The target is a Suppressor of fused-like domain-containing protein from Actinomycetes: MSAEAHRILHSHLAAQFEGHEIACVSGVAGPIEQRIPGFRVFRIGPGPRFQGWTYVTSGCWQVTAAEQDGHGLEFVLMADRDDWQHLESVTMNAYYHAGPPRQRLDHGHVVPIGRPWFDDSACDRYLVSLPYPLGPDFESCSWSNGHIRILWLLPITLAERDLWREQGLEALESRFDEVGIDFANPDRPSVA

The starting design is a 63-residue minibinder: MTFKELMEKLSEEEREIIEELLENGGKISKLSKKTRKKIMTHPILFELAHMIRFNIGIKSYFQ

Modelled complex:
């Protein structure tokens, strides 16, 4: 993993989450390190921008950077509480993304998160979405040698995935906006 | 390497961990802190947990 990309991402997050406590938690040694050397997660506590907890991967950018002219992804997860489950989830998502090429994630992909997301939540998969609550300035992190696009792991229900499959991503996203979903709440009602 | 081949490399105790993960959909967070640490540092246990969570190659194990 590029130490430069990690430092740039850290500075980006510090600017975007001014007034929040940011910790860099080390990934576990072993399998994730072999796919993504130096993999870590920024854990961002509550503050002015978001009163919940935010987890941003560091290292996923390198999965595609060499092949995509310095472009790569990181993933953000936003939740209403701090829980090791969220570190597990972003680690597993990163490991999947760094797997065989058919497993590369991008905007609009849907991935399982085990059943359920949290307790008895109906949310049992992630939609890889644009990070609408944080906005485009958060989404894009650029420097002279690269570009990180931060995509959002949005917990969704099976019915919402079926809406996506039947009517497309734009239809699902419009429905989320119309309802104003409480995206960090594991008990939120399904929009479908 | 297949799910079956990975399972064959495990001790009986380690297989029991994976069987518990099969029942809970691969959610490591539902396990004890000691077991979670073991999985997260063990290449075969972590790979199997990942495969269960994303339903990768599981059908070959059940034949």
């Amino acid at each position: 993993m590029s130490a430069e990309a990690h430092r740039i991402l850290h500075s980006h997050l510090a600017a975007q989450f001014e007034g929040h406590e940011i910790a860099c938690v080390s990934g576990v040694a072993g399998p994730i390190e072999q796919r993504i050397p130096g993999f870590r997660v920024f854990r961002i506590g509550p503050g002015p921008r978001f009163q919940g907890w935010t987890y941003v991967t560091s290292g996923c950018w390198q999965v595609t950077a060499a092949e995509q002219d310095g472009h790569g992804l990181e993933f953000v997860l936003m939740a209403d509480r701090d829980d090791w489950q969220h570190l597990e989830s972003v680690t597993m998502n990163a490991y999947y993304h760094a797997g065989p090429p058919r497993q590369r994630l991008d905007h609009g992909h849907v991935v399982p998160i085990g059943r359920p997301w949290f307790d008895d939540s109906a949310c049992d998969r992630y939609l890889v979405s644009l990070p609408y609550p944080l906005g485009p300035d958060f989404e894009s992190c650029s420097w002279s040698n690269g570009h990180i696009r931060i995509l959002w792991l949005l917990p969704i229900t099976l019915a919402e995935r079926d809406l996506w499959r039947e009517q497309g991503l734009e239809a699902l996203e419009s429905r989320f906006d119309e309802v104003g979903i409480d995206f960090a709440n594991p008990d939120r009602p399904s929009v479908a | 390497m297949t799910f079956k081949e990975l399972m064959e490399k495990l001790s009986e105790e380690e297989r029991e961990i994976i069987e518990e993960l099969l029942e809970n959909g691969g959610k490591i967070s539902k396990l004890s802190k000691k077991t979670r640490k073991k999985i997260m540092t063990h290449p075969i246990l972590f790979e199997l947990a990942h495969m269960i969570r994303f339903n990768i190659g599981i059908k070959s194990y059940f034949q």

The site centers on a helical stretch of the target that presents W84, E88, S89, M92, Y95 and Y96, flanked by P31 and by a loop carrying I113, G114 and R115. The binder meets it with a loop (K27 to S29), its third helix (R36, M40) and its fourth (F46, E47, H50, R53, F54). All structures and binding effects here come from a computer model, with nothing measured in the lab. Each variant is compared with the template, meaning the best design so far, and edits always refer to the binder.

With I28M/M40F, predicted affinity falls. In the binder's loop, I28 rests against the target's W84, E88 and M92 and makes a backbone hydrogen bond to E88, whereas methionine keeps only the packing on E88. On the third helix, F40 adds the target's A29, G30 and E88 to its neighbors, but binder K27 loses its hydrogen bonds. A looser loop may outweigh what the ring gains.

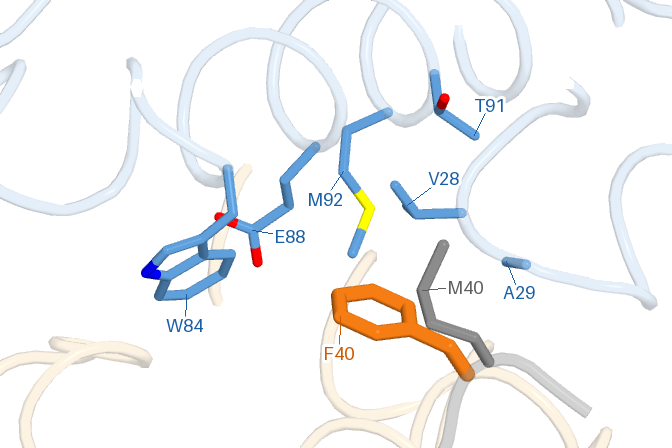
M40F, with the old side chain in gray, the new one in orange, and target residues including V28, A29, W84 and E88 in blue. Only one of the repeated predictions is pictured each time, with dashes for its possible hydrogen bonds; the text goes by what most predictions agree on, which may be fewer bonds.

E47R/R53G makes the modelled interaction much weaker, and no reliable binding pose emerges. Both edits remove a salt bridge from the fourth helix: E47 pairs with the target's R35, and R53 with its E88. Arginine at 47 would face a like charge, while glycine at 53 gives up packing on the target's M92 and I113 and tends to destabilize helices. Either could be responsible.

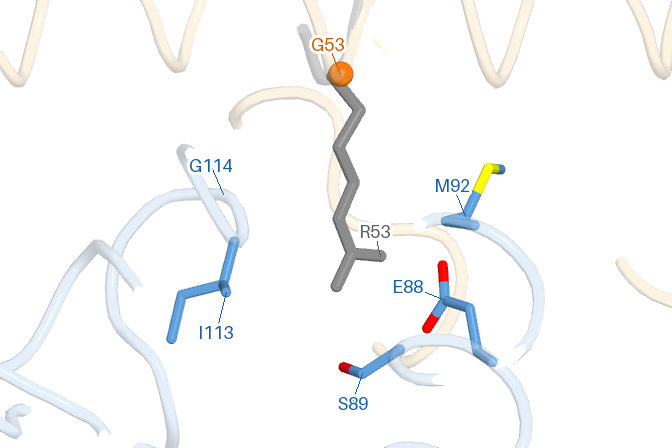
R53G laid onto the template's pose, near target E88, S89, M92 and I113.

M40F/R53Y raises predicted affinity sharply and becomes the template. Tyrosine gives up the salt bridge to the target's E88, but lies against its S89, M92, I113 and R115, hydrogen bonds to S89 and Y126, and pairs backbone to backbone with G114. Binder G26 also gains a backbone hydrogen bond to target R115, although K27 loses its bonds again. F40 touches only the target's W84, so the well-seated tyrosine looks like the main contributor, though the edits arrive together.

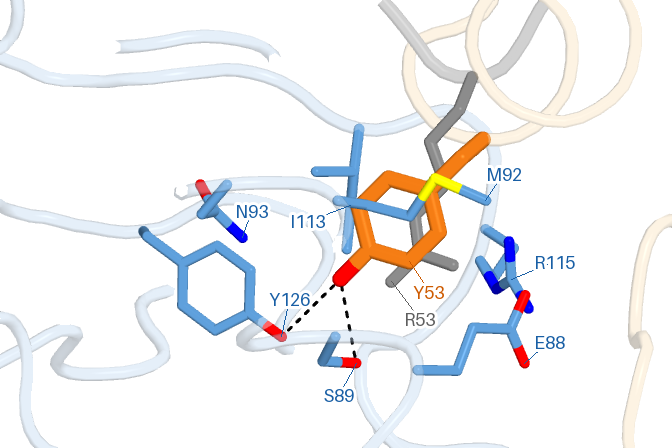
R53Y among target E88, S89, M92, I113, R115 and Y126.

F46M/E47Q is far inferior by the score. Methionine reaches the same target residues as F46 (P31, M92 and Y95), while glutamine loses the hydrogen bond from E47 to Y95 and only grazes it and R35. A flexible chain may fill this hydrophobic patch less well than a flat ring, and a neutral amide is generally a weaker hydrogen bond acceptor than a carboxylate.

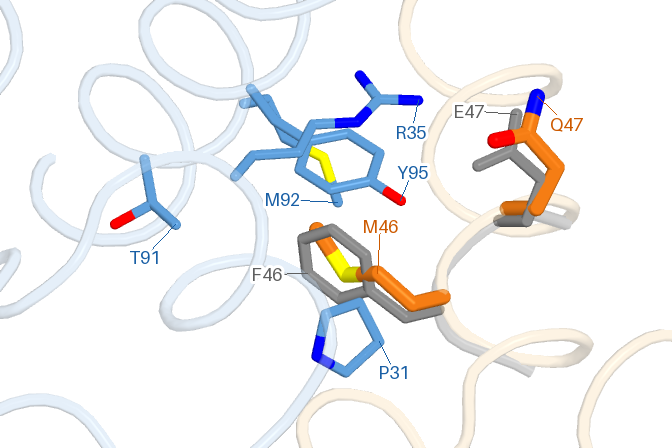
F46M/E47Q beside target P31, R35, M92 and Y95.

Predicted affinity is also much lower for G26W/S29Y, which puts two large rings in the binder's loop. W26 leans on the target's G114 but loses glycine's backbone hydrogen bond to R115. Y29 gives up serine's packing on the target's W84 and Q85, and binder Y53 loses its bond to target Y126. The bulk probably disturbs how the loop sits, with effects that reach the fourth helix.

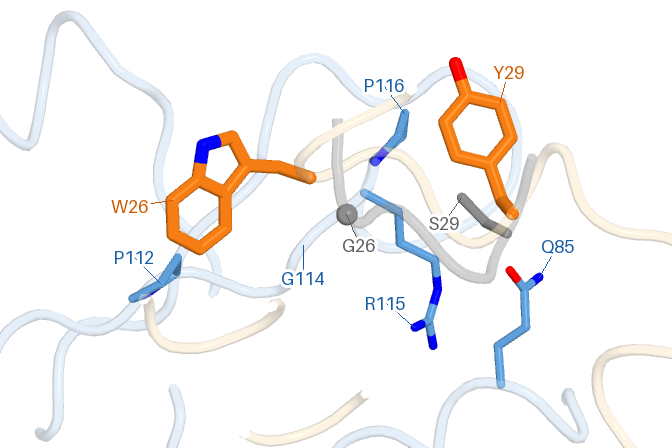
G26W/S29Y near target Q85, G114 and R115, with the old binder laid onto the new pose.

R36Q/P43R leaves the modelled interaction about the same, so the template stays. On the third helix, R36 lies against the target's W84, and glutamine finds no lasting partner. Position 43, on the fourth helix, only brushes the target's P31 as either proline or arginine. Neither side chain appears to carry much of the interface.

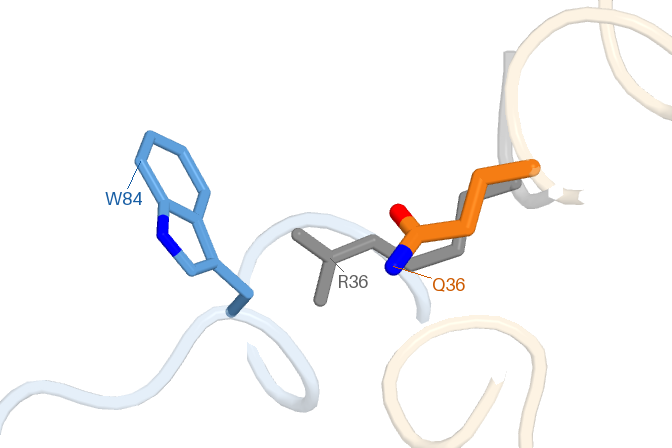
R36Q next to target W84.

For Y53T/F54I, predicted affinity drops steeply and the model cannot place the binder with confidence. In the template, Y53 reaches toward the target's I113 and R115, while F54 covers its M92, N93, Y96, V111 and I113. Threonine and isoleucine are smaller and branch close to the backbone, so they probably cannot span the same surface.

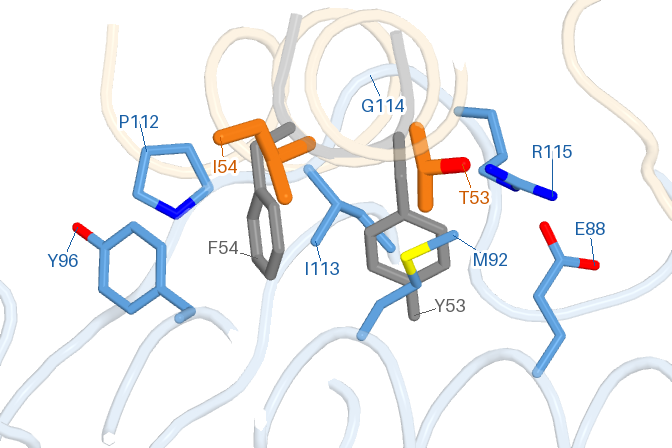
Y53T/F54I laid onto the template's pose, facing target M92, Y96, I113 and R115.

H50F/Y53R gives a much weaker modelled interaction. On the fourth helix, F50 keeps histidine's packing on the target's M92, Y95 and Y96, without its hydrogen bonds to the target backbone. R53 restores the salt bridge to the target's E88, but loses the bonds to Y126 and G114 and brings a positive charge close to R115. Binder G26 also lets go of R115. Repulsion and the missing ring at 53 could each cost more than the salt bridge returns.

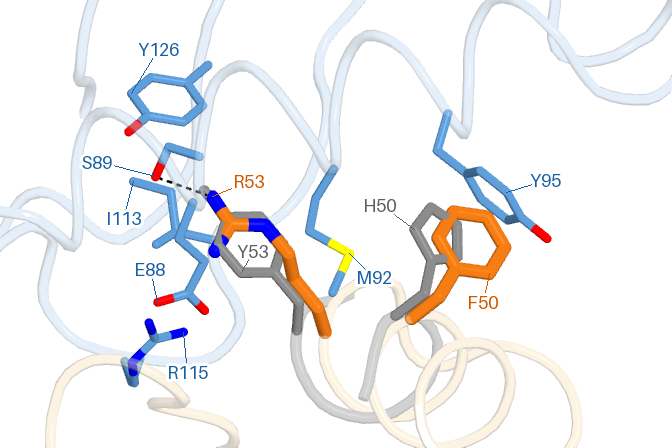
H50F/Y53R with target E88, M92, Y95, R115 and Y126.

With H50F/I52L, predicted affinity rises, and this variant takes over as the template. F50 again trades histidine's hydrogen bonds for a nonpolar ring against the target's M92, Y95 and Y96, a plausible match for that sulfur-containing and aromatic surface. L52 only skims the target's G114 and R115, though leucine's preference for helices could help. The credit cannot be divided, but since F50 is acceptable here, Y53R becomes the likelier cause of the previous drop.

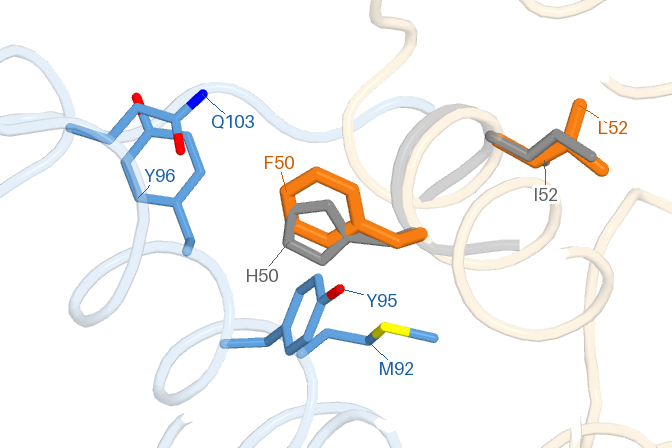
H50F/I52L, with target M92, Y95, Y96 and Q103.

F40M/Y53H scores about level with the template and is not adopted. M40 keeps the contact with the target's W84 but loses the one F40 now makes with T91. Histidine at 53 preserves tyrosine's packing and its backbone bond to the target's G114, and exchanges the hydrogen bonds to S89 and Y126 for one to R115. This suggests that an aromatic ring matters more here than tyrosine's particular hydrogen bonds.

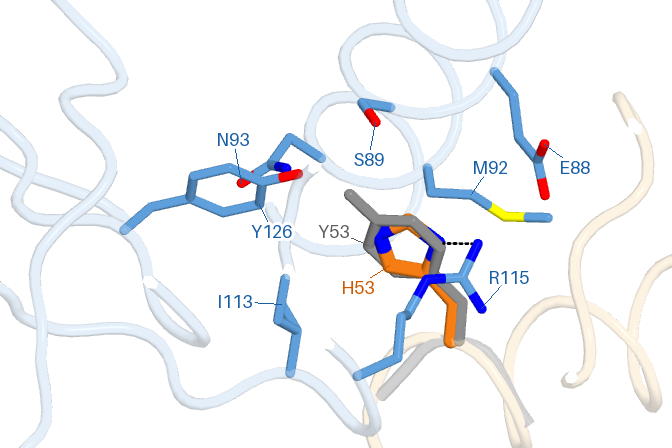
Y53H among target S89, M92, I113, R115 and Y126.

Predicted affinity is essentially unchanged by F40M/Y61A, and the template stands. M40 again touches the target's W84 without reaching T91. Position 61, in the binder's tail, has no persistent target contact as tyrosine or alanine. That makes this a fairly clean sign that methionine and phenylalanine serve similarly at 40, and it supports R53Y as the source of the earlier large gain.

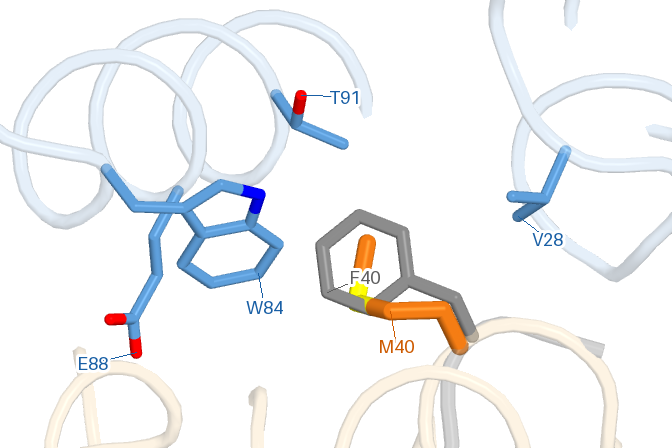
F40M near target V28, W84, E88 and T91.

R36Y/F40D lowers predicted affinity a great deal. Y36 lies against the target's W84, as arginine does. D40 makes a backbone hydrogen bond with the target's G30 but abandons W84 and T91, and binder I28 also comes away from W84. Aspartate is the stronger suspect, since it replaces a hydrophobic side chain with a negative charge in the neighborhood of the target's E88.

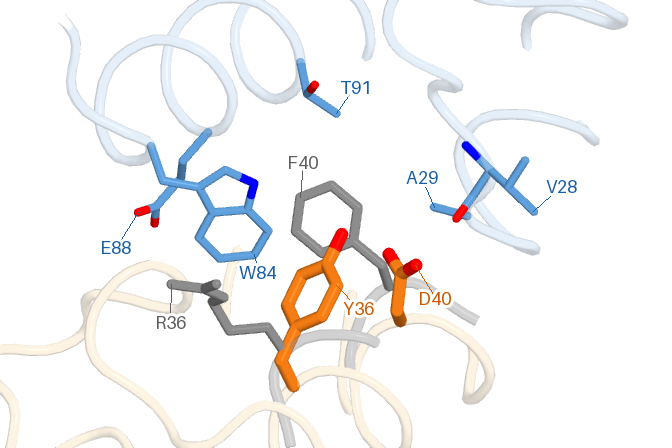
R36Y/F40D beside target V28, W84, E88 and T91.

The modelled interaction gets far weaker with T41N/F46W. On the third helix, T41 packs against the target's V28, while asparagine merely grazes its A29, G30 and P31. W46 keeps phenylalanine's partners and adds the target's T91, which binder F40 then loses. The larger ring may crowd its neighbor, but these modest shifts do not clearly explain so large a drop.

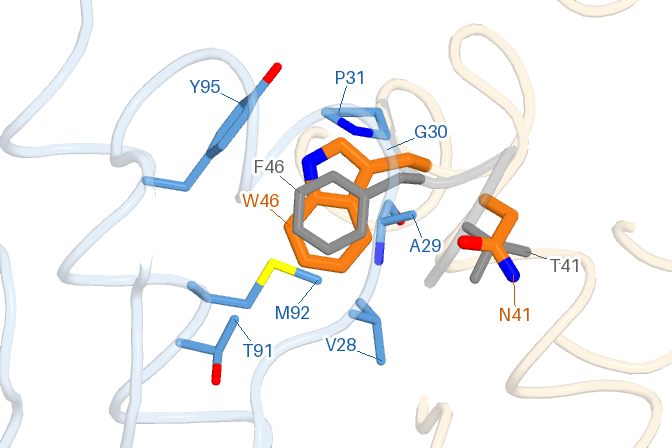
T41N/F46W with target V28, P31, T91, M92 and Y95.

I28D/F46P is much inferior by the score and yields no trustworthy pose. Aspartate would put a negative charge where isoleucine packs on the target's W84 and acidic E88. Proline removes the ring that covers the target's P31, M92 and Y95, and may distort the binder's fourth helix. Either change could plausibly unseat the binder.

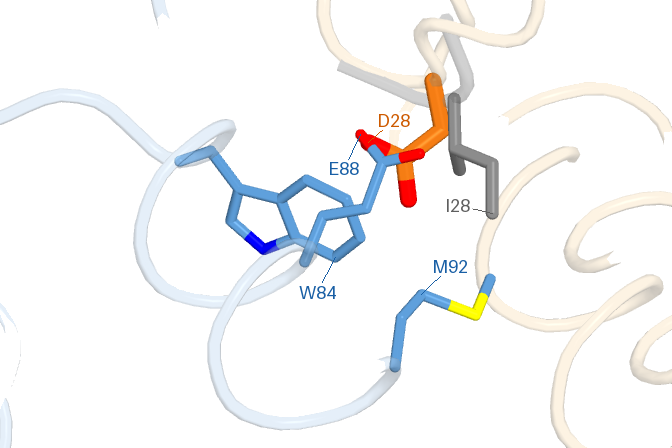
I28D laid onto the template's pose, near target W84, E88 and M92.

S29W/A49M brings a large fall in predicted affinity. Tryptophan packs on the target's Q85 and R115, giving up serine's contact with W84, and both S29's and I28's backbone hydrogen bonds to target E88 disappear. On the fourth helix, M49 gains packing on the target's M92, which alanine hardly reaches. As with tyrosine at 29, a large ring seems to pull the loop from its seat, although M49 may share the blame.

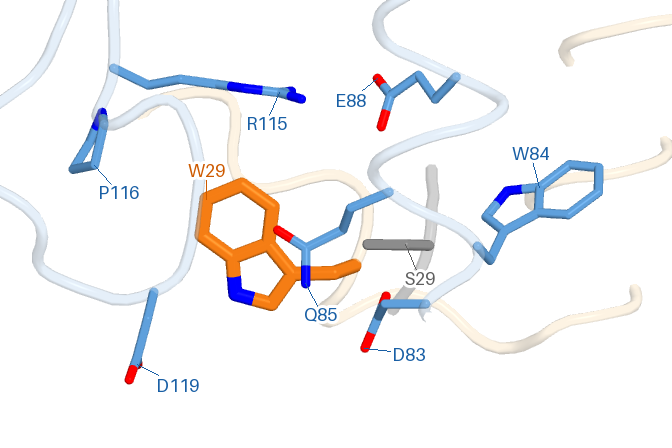
S29W among target W84, Q85, E88 and R115.

Under S29A/F46Q, the modelled interaction is much weaker and the binder's position is uncertain. Alanine removes the hydroxyl from S29, which sits by the target's W84, Q85 and E88. Glutamine puts a polar amide where F46 covers the target's P31, M92 and Y95. Losing that hydrophobic cover is a reasonable explanation, but the serine may matter too.

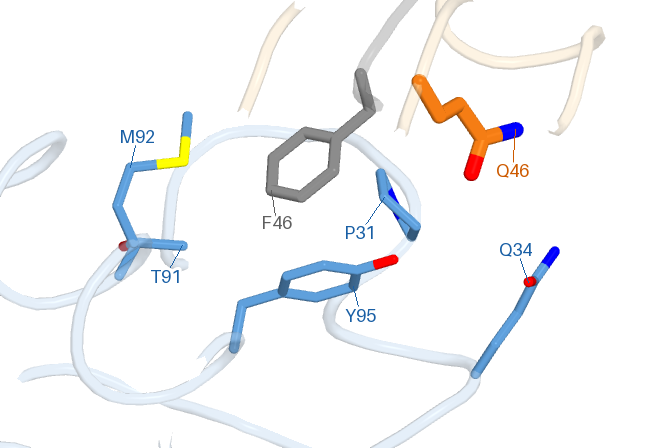
F46Q near target P31, T91, M92 and Y95.

The best design overall carries M40F/H50F/I52L/R53Y, with a confidently modelled interface and a predicted affinity far above that of the start: MTFKELMEKLSEEEREIIEELLENGGKISKLSKKTRKKIFTHPILFELAFMLYFNIGIKSYFQ

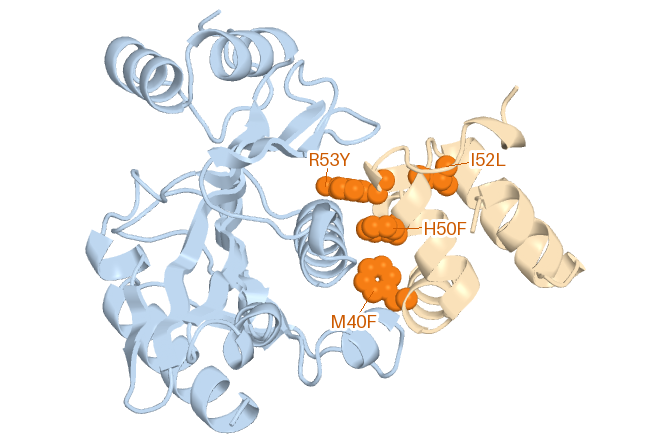
The whole final complex, with the target in pale blue, the binder in pale orange and the side chains that differ from the start as orange spheres.

For this target, the predictions favor a row of aromatic side chains on the binder's fourth helix, gathered around the target's M92. The best evidence is at binder position 53, where tyrosine or histidine fits beside the target's I113 and R115, and arginine fares worse despite its salt bridge. Phenylalanines at 46, 50 and 54 cover the target's P31, Y95 and Y96, with binder E47 hydrogen bonding to Y95. Every variant that replaces F46 does much worse, though always with a second edit.

Around the target's W84, the predictions favor a hydrophobic residue at binder position 40, either phenylalanine or methionine, and a compact loop of G26, I28 and S29 whose backbone can reach the target's R115 and E88. Binder positions 36, 43 and 61 look tolerant. The changes to avoid, judging from these paired edits, are bulky rings in the loop, acidic residues at 28 or 40, and small or positively charged side chains at 53.